Interviewer: The target is a lipoprotein from Sphingopyxis: MSRVKAAVAIAIALLFSGCTDFPRDPANSLDKIRASGTIRVGTEQDLPPEARTLVEQVETAAGAKAELRRGALEPLLDKLETGEIDLVVAPFTKKTPWATMSALSPPVRTEGQGEQTVEWRAAMRSGENRWIMLVETSARKVARPKAAP

The starting minibinder is: DDDYEYDFSKYKQSESMKIEIKKAKIIFKILVKILKEEGLYSEESPKKLKNFLYKILSLKFEKIFLNN

Here is the predicted structure of the unmutated complex.
Amino acid sequence: MSRVKAAVAIAIALLFSGCTDFPRDPANSLDKIRASGTIRVGTEQDLPPEARTLVEQVETAAGAKAELRRGALEPLLDKLETGEIDLVVAPFTKKTPWATMSALSPPVRTEGQGEQTVEWRAAMRSGENRWIMLVETSARKVARPKAAP
Amino acid sequence: DDDYEYDFSKYKQSESMKIEIKKAKIIFKILVKILKEEGLYSEESPKKLKNFLYKILSLKFEKIFLNN
């Protein structure tokens, strides 16, 4: 048996071992979404295909339906952090200052070049770890489709 | 997919999460040493290995967060 294969197997076992107890999310966003059946989603504009697919993946994972609400990005991010909406889907630049205040998903679509590059992402309320993890997992499925059949 | 870096900075990290991340960092160092000893270490090994370990940790966190 390869020493590397044995070490990897031990590493997996060690990482999964142990009883881990995580604190609840402050606002219980995921529980509320699951109970209401509604995800309040802010957008500035019509969603490109990859962003629509992200929202659909989030709907499936949460067992809820998106209710889209149009608005300007900064007010939408304010509503996100107060809990008035659950998700914002928008193109972000690397220099967008509100990226430090909200949790961002992996990008699902990239447009432009250089300093004009924007990355379509979901933004989630800071501290809502369960909701953030659900959206991150959904975004990774979109960002990593099996490209070539 | 191989280029996406796993990290946990977007989460508000509890002490329990910090302990788990520290475990993964210790295991990373051990696995780097073993790869070097076996002649399998390359310039890409740290990024790939860290991404592998953090992916496993992300799966653990996903179970904790979403199955409760």

Designer: Every structure and outcome here is computed, with nothing measured in a lab.

Interviewer: Binder E62, in the second helix, rests against target M133. How does E62K fare against the starting design?

Designer: It is predicted to fare better and becomes the working design. Lysine keeps target M133 and also reaches T137, perhaps because its longer chain covers more of that helix.

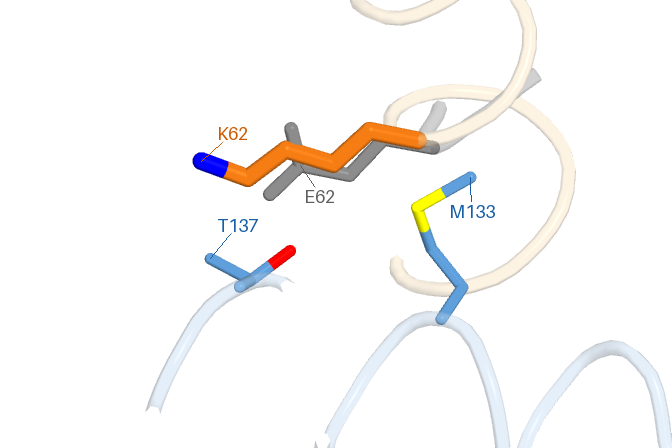
E62K beside target M133 and T137, with the old side chain gray, the new one orange and target residues blue. Dashes in these pictures mark polar contacts in a single prediction; the text counts only contacts that most of the models share.

Interviewer: In the binder's opening loop, E5 hydrogen-bonds through its backbone to target R140, while K10 touches target A103 and I132 and salt-bridges to E136. What happens with E5K and K10D?

Designer: Predicted binding drops sharply, and no reliable complex emerges. Aspartate may repel target E136, though either charge reversal could be responsible.

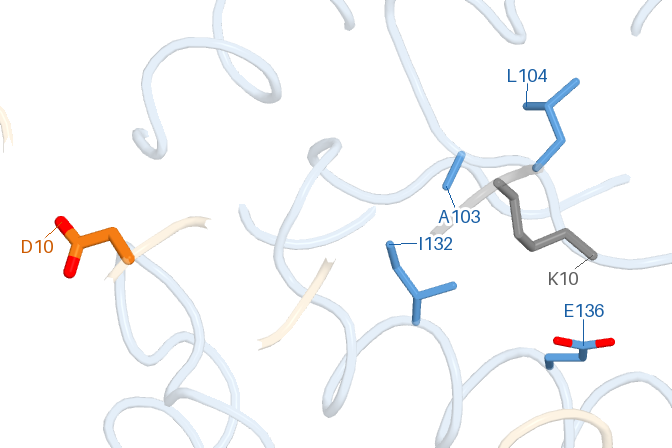
K10D overlaid on the earlier pose, near target A103, I132 and E136.

Interviewer: Binder F65, late in the second helix, sits among target F22, N129, R130 and M133. Is F65L predicted to bind more strongly?

Designer: No, it appears to bind more weakly. Leucine keeps those neighbours and adds target R24, so the contacts don't readily explain the loss.

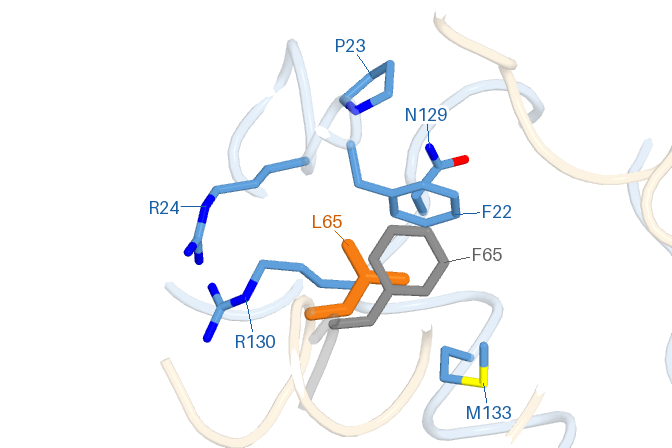
F65L among target F22, R24, N129, R130 and M133.

Interviewer: Binder L40, between the helices, touches target M1. Could L40E together with F65L weaken the interaction?

Designer: Yes, it is predicted to. Glutamate gives up that nonpolar contact and only grazes target V4. Since F65L alone also loses ground, the effect of L40E is unclear.

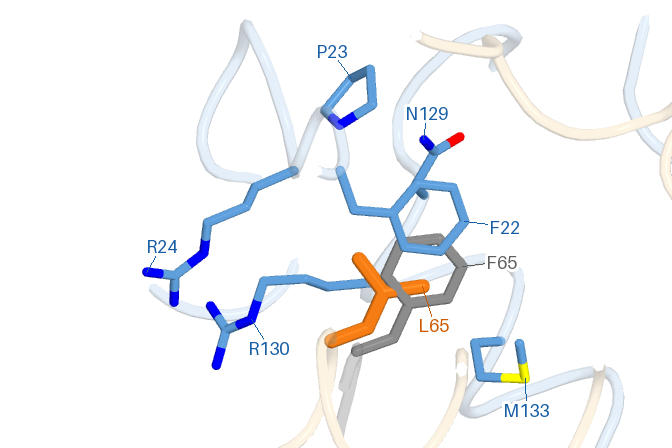
F65L with target F22, N129, R130 and M133.

Interviewer: Binder loop residue Y11 lies against target N129, I132 and M133 and hydrogen-bonds to E136. Binder K62 touches target M133 and T137. True or false: Y11N with K62L boosts affinity.

Designer: False; predicted affinity falls steeply, with no dependable binding arrangement. Asparagine probably cannot fill the ring's space, but this pair doesn't separate the two substitutions.

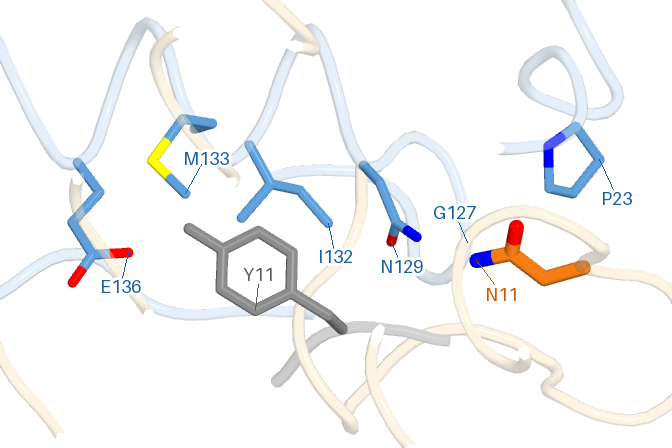
Y11N overlaid on the earlier pose, near target N129, I132, M133 and E136.

Interviewer: Binder Y4, in the opening loop, leans on target P106 and P107, and its backbone bonds to R140. How does Y4R combined with F65L fare?

Designer: Better, by prediction, and both substitutions join the working design. Arginine keeps those contacts, lies along target R140 and R144, and hydrogen-bonds to the backbone of P107, A139 and V142. Those bonds plausibly outweigh the nearby positive charges. F65L alone is unfavourable, so the gain points to Y4R.

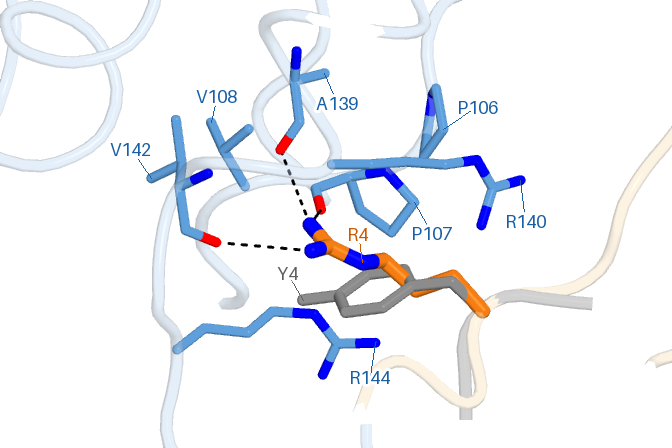
Y4R among target P106, P107, A139, R140, V142 and R144.

Interviewer: Binder R4 now holds that backbone, and L65 sits between target F22 and M133. What happens with R4K and L65W?

Designer: Modelled binding decreases. Lysine merely brushes target R140, while tryptophan keeps most of leucine's neighbours and bonds to the backbone of target P23. Positive charge alone may not replace arginine's several hydrogen-bond donors, though tryptophan could share the blame.

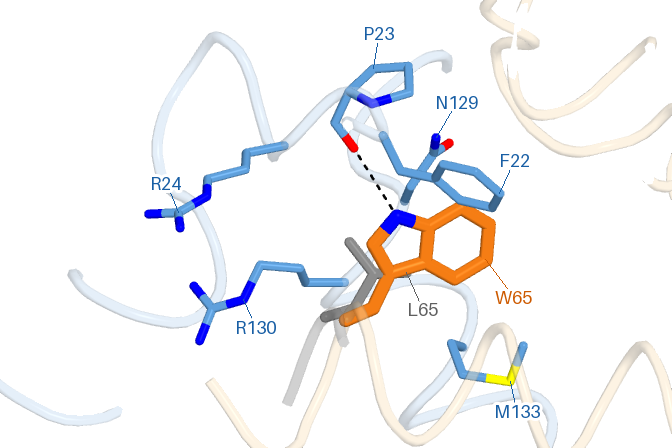
L65W among target F22, P23, N129, R130 and M133.

Interviewer: Binder E37, in the first helix, salt-bridges to target R3, and binder L53, in the second, touches target L15. Is E37I with L53F predicted to bind more strongly?

Designer: No, it appears far weaker, and its placement is uncertain. Losing the charge pair, crowding target L15 with a ring, or both could explain it.

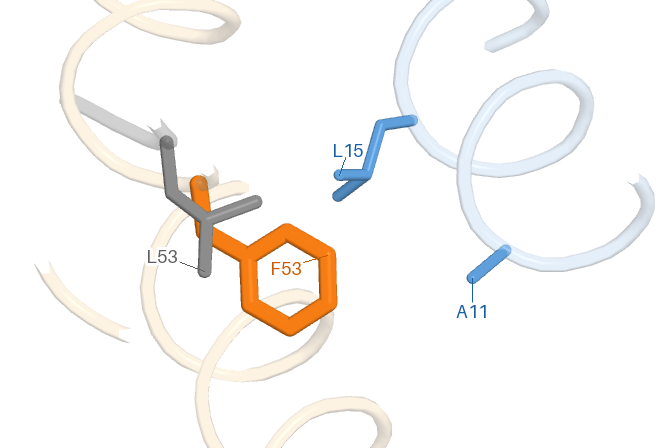
L53F near target A11 and L15.

Interviewer: In the binder's first helix, E20 skims target L15, S17 and T20. In its second, S58 hardly reaches target M133. Could E20D with S58F weaken the interaction?

Designer: Unlikely; it is predicted to strengthen it, and both enter the working design. The shorter aspartate hydrogen-bonds to target T20, while phenylalanine spreads over target M133, E136 and R140, probably filling space that serine leaves empty. Either or both may supply the gain.

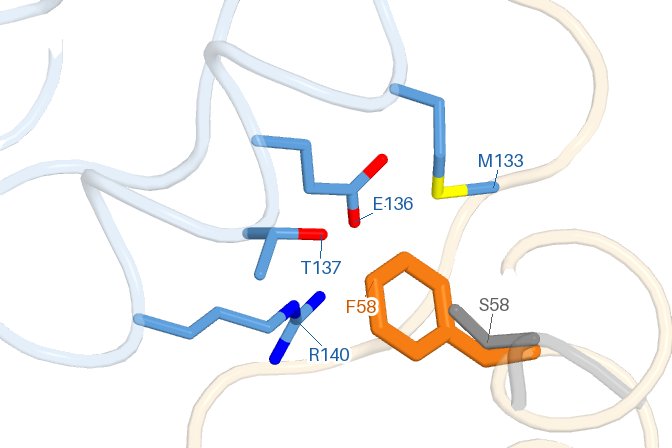
S58F beside target M133, E136, T137 and R140.

Interviewer: Binder S14 and S16, where the loop meets the first helix, both hydrogen-bond to target D21, and S16 touches target T20. True or false: S14L with S16L boosts affinity.

Designer: False; computed affinity plunges, leaving no trustworthy pose. Leucine side chains cannot make hydrogen bonds and may be too bulky for this polar junction.

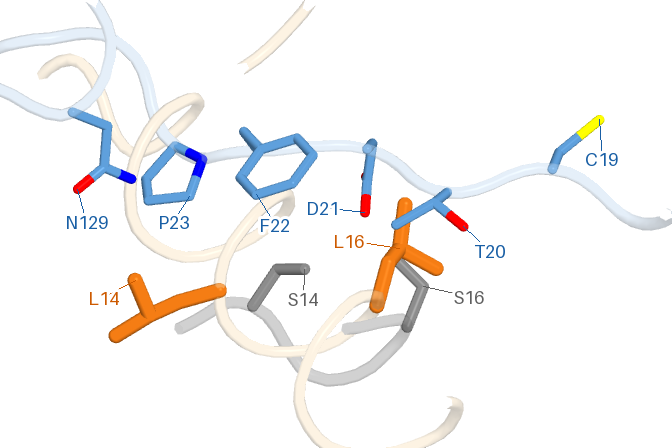
S14L and S16L overlaid on the earlier pose, near target T20, D21 and F22.

Interviewer: Binder F58 covers target M133, E136 and R140, and binder F61, a turn along, meets target T20 and F22. How does F58Y with F61I fare?

Designer: Worse, in the prediction. Tyrosine keeps its neighbours and adds a hydrogen bond to target T137, but isoleucine leaves target T20 and F22 for M133. Lost aromatic packing may matter, although the hydroxyl could carry its own cost.

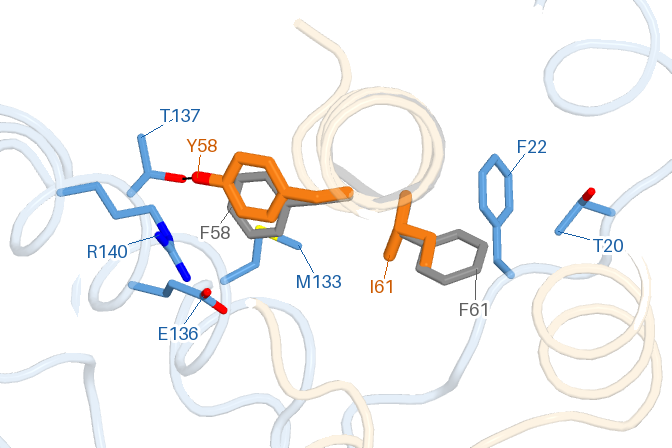
F58Y and F61I with target T20, F22, M133 and T137.

Interviewer: Binder Y11 still contacts target N129, I132, M133 and E136. What happens with Y11N alone?

Designer: Predicted binding collapses, and no convincing complex remains. This isolates the tyrosine's importance. Asparagine is presumably too short to provide both the packing and the hydrogen bond to target E136.

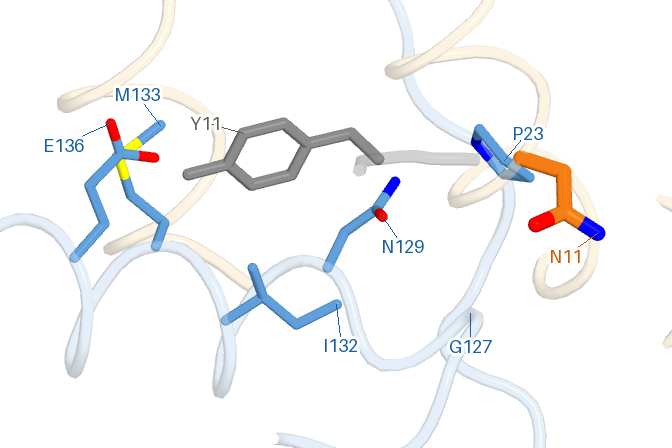
Y11N superimposed on the earlier pose, beside target N129, I132, M133 and E136.

Interviewer: Binder I64, in the second helix, touches target T20 and F22, while binder F58 spans target M133, E136 and R140. Is F58L with I64V predicted to bind more strongly?

Designer: No, it appears much weaker. Leucine retains only target M133, and valine scarcely reaches T20 and F22. Shrinking both side chains probably leaves both patches underfilled.

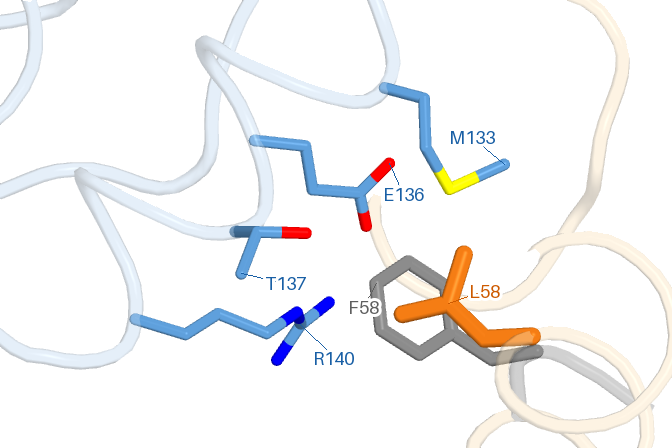
F58L beside target M133, E136 and R140.

Interviewer: Binder I27, in the first helix, nestles against target A11, L14 and L15, and binder F61 against target T20 and F22. Could I27V with F61L weaken the interaction?

Designer: Yes, weaker binding is expected. Valine keeps only target A11, and leucine only target F22. Reduced nonpolar coverage at either site is a plausible cause.

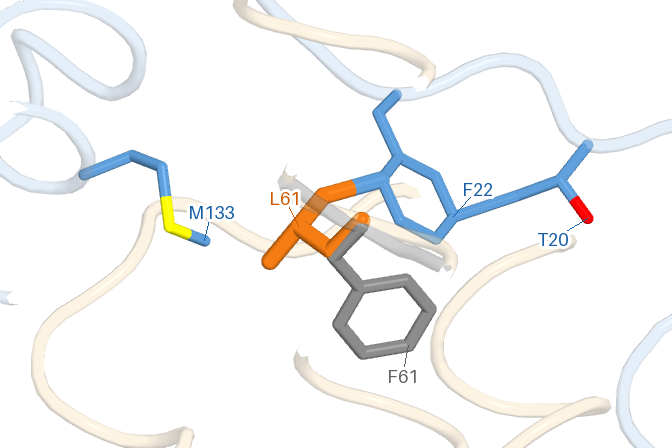
F61L near target T20, F22 and M133.

Interviewer: Binder R4 bonds to the backbone of target P107, A139 and R140, and binder K62 lies on target M133 and T137. True or false: R4D with K62Q boosts affinity.

Designer: False; predicted affinity goes down. Aspartate salt-bridges to target R144 and glutamine hydrogen-bonds to target T137, but arginine's backbone bonds vanish, as does the bridge from binder D2 to target R140. The new pairings apparently don't compensate.

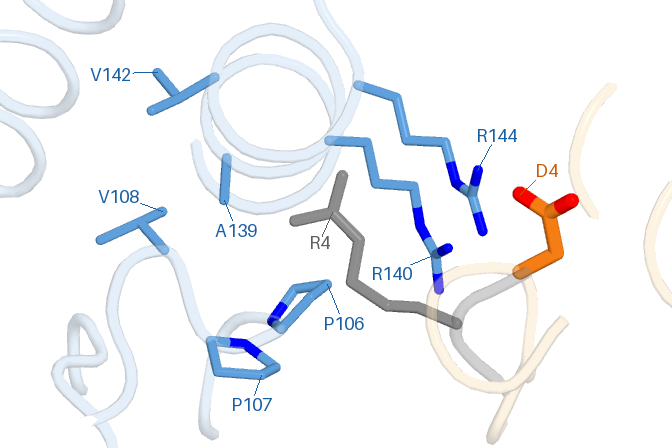
R4D among target P107, A139, R140 and R144.

Interviewer: Binder loop residue K12 touches target P23, and its backbone bonds to target N129. How does K12I fare alongside R4D?

Designer: It is predicted to fare worse. Isoleucine keeps those contacts and adds target G127, but aspartate only grazes target R144. Both designs containing R4D lose ground, which suggests that arginine matters without isolating it.

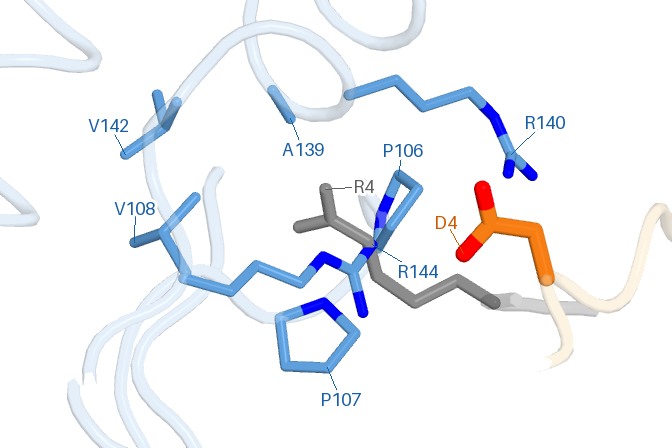
R4D near target P106, P107, R140 and R144.

Interviewer: Binder L65 is tucked among target F22, N129, R130 and M133. What happens with L65R?

Designer: Expected binding falls heavily, with no well-defined complex. Arginine would put a charge in a largely nonpolar site beside target R130, which is probably costly.

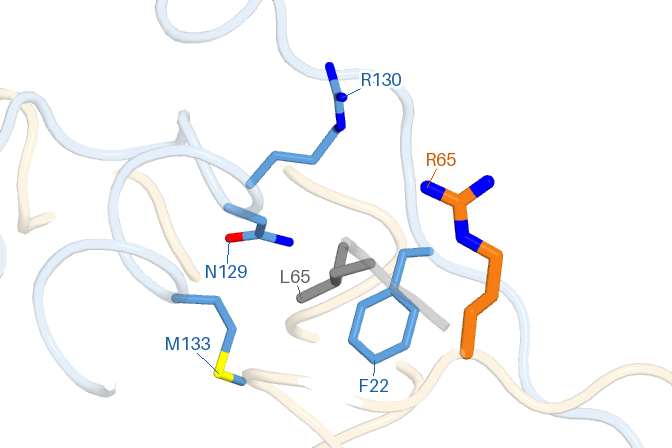
L65R overlaid on the earlier pose, among target F22, N129, R130 and M133.

Interviewer: With binder L65 in that site and K62 on target M133 and T137, are the reversions K62E and L65F together predicted to bind more strongly?

Designer: No, the design appears weaker. Phenylalanine keeps the same neighbours, and glutamate touches target M133 and hydrogen-bonds to T137, so the contacts explain little. The earlier single substitutions favour lysine and phenylalanine, making K62E the likelier cause.

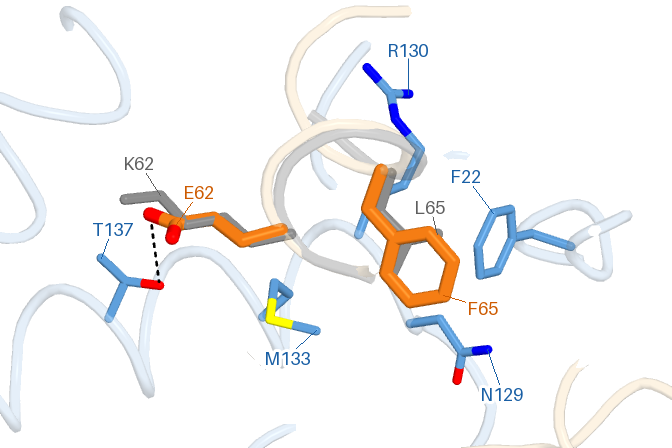
K62E and L65F with target F22, R130, M133 and T137.

Interviewer: Binder L65 also bonds through its backbone to target R130. Could L65V weaken the interaction?

Designer: Yes, that is the prediction. Valine loses that bond and the contact with target N129, while binder I64 slips off target F22. A short, beta-branched residue may fit this helix end poorly.

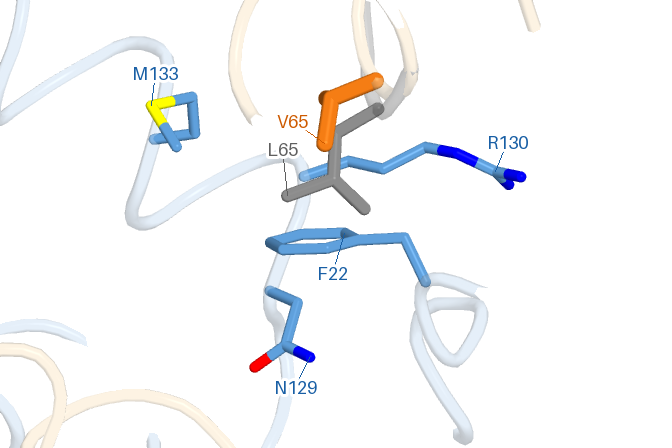
L65V among target F22, N129, R130 and M133.

Interviewer: Which design comes out best overall?

Designer: The working design carrying Y4R, E20D, S58F, E62K and F65L. It is predicted to bind far better than the start, with a confidently modelled interface: DDDREYDFSKYKQSESMKIDIKKAKIIFKILVKILKEEGLYSEESPKKLKNFLYKILFLKFKKILLNN

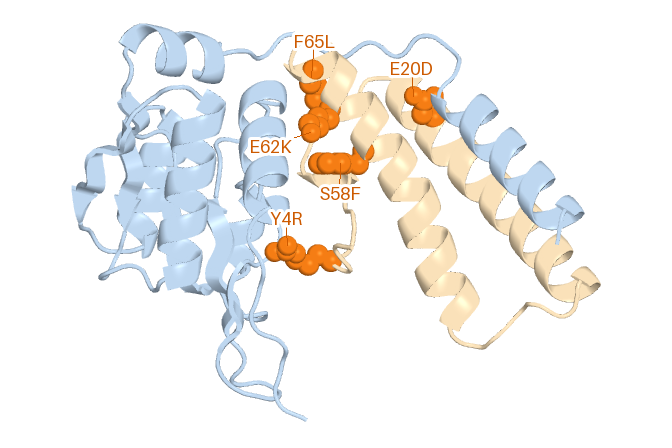
The final complex, with the target pale blue, the binder pale orange and side chains that differ from the start as orange spheres.

Interviewer: What does this target want from a binder?

Designer: The predictions favour broad nonpolar coverage around target F22 and M133. On the binder, that means tyrosine at 11, which also bonds to target E136, along with phenylalanines at 58 and 61, isoleucine at 64 and lysine at 62. Position 65 suits leucine or phenylalanine, and phenylalanine wins their only direct comparison.

Around that core, they favour arginine at binder position 4 to reach the target's backbone, lysine at 10 opposite target E136, and small polar residues at 14, 16 and 20 beside target T20 and D21. Along the target's first helix, the best design keeps nonpolar binder I27 and L53, with E37 facing target R3. Many of these preferences come from paired substitutions, so they are less certain than those at 11, 62 and 65.

The predictions argue against shrinking the packing residues, replacing the junction serines with bulky nonpolar ones, putting arginine at 65, or placing aspartate at 4 or 10.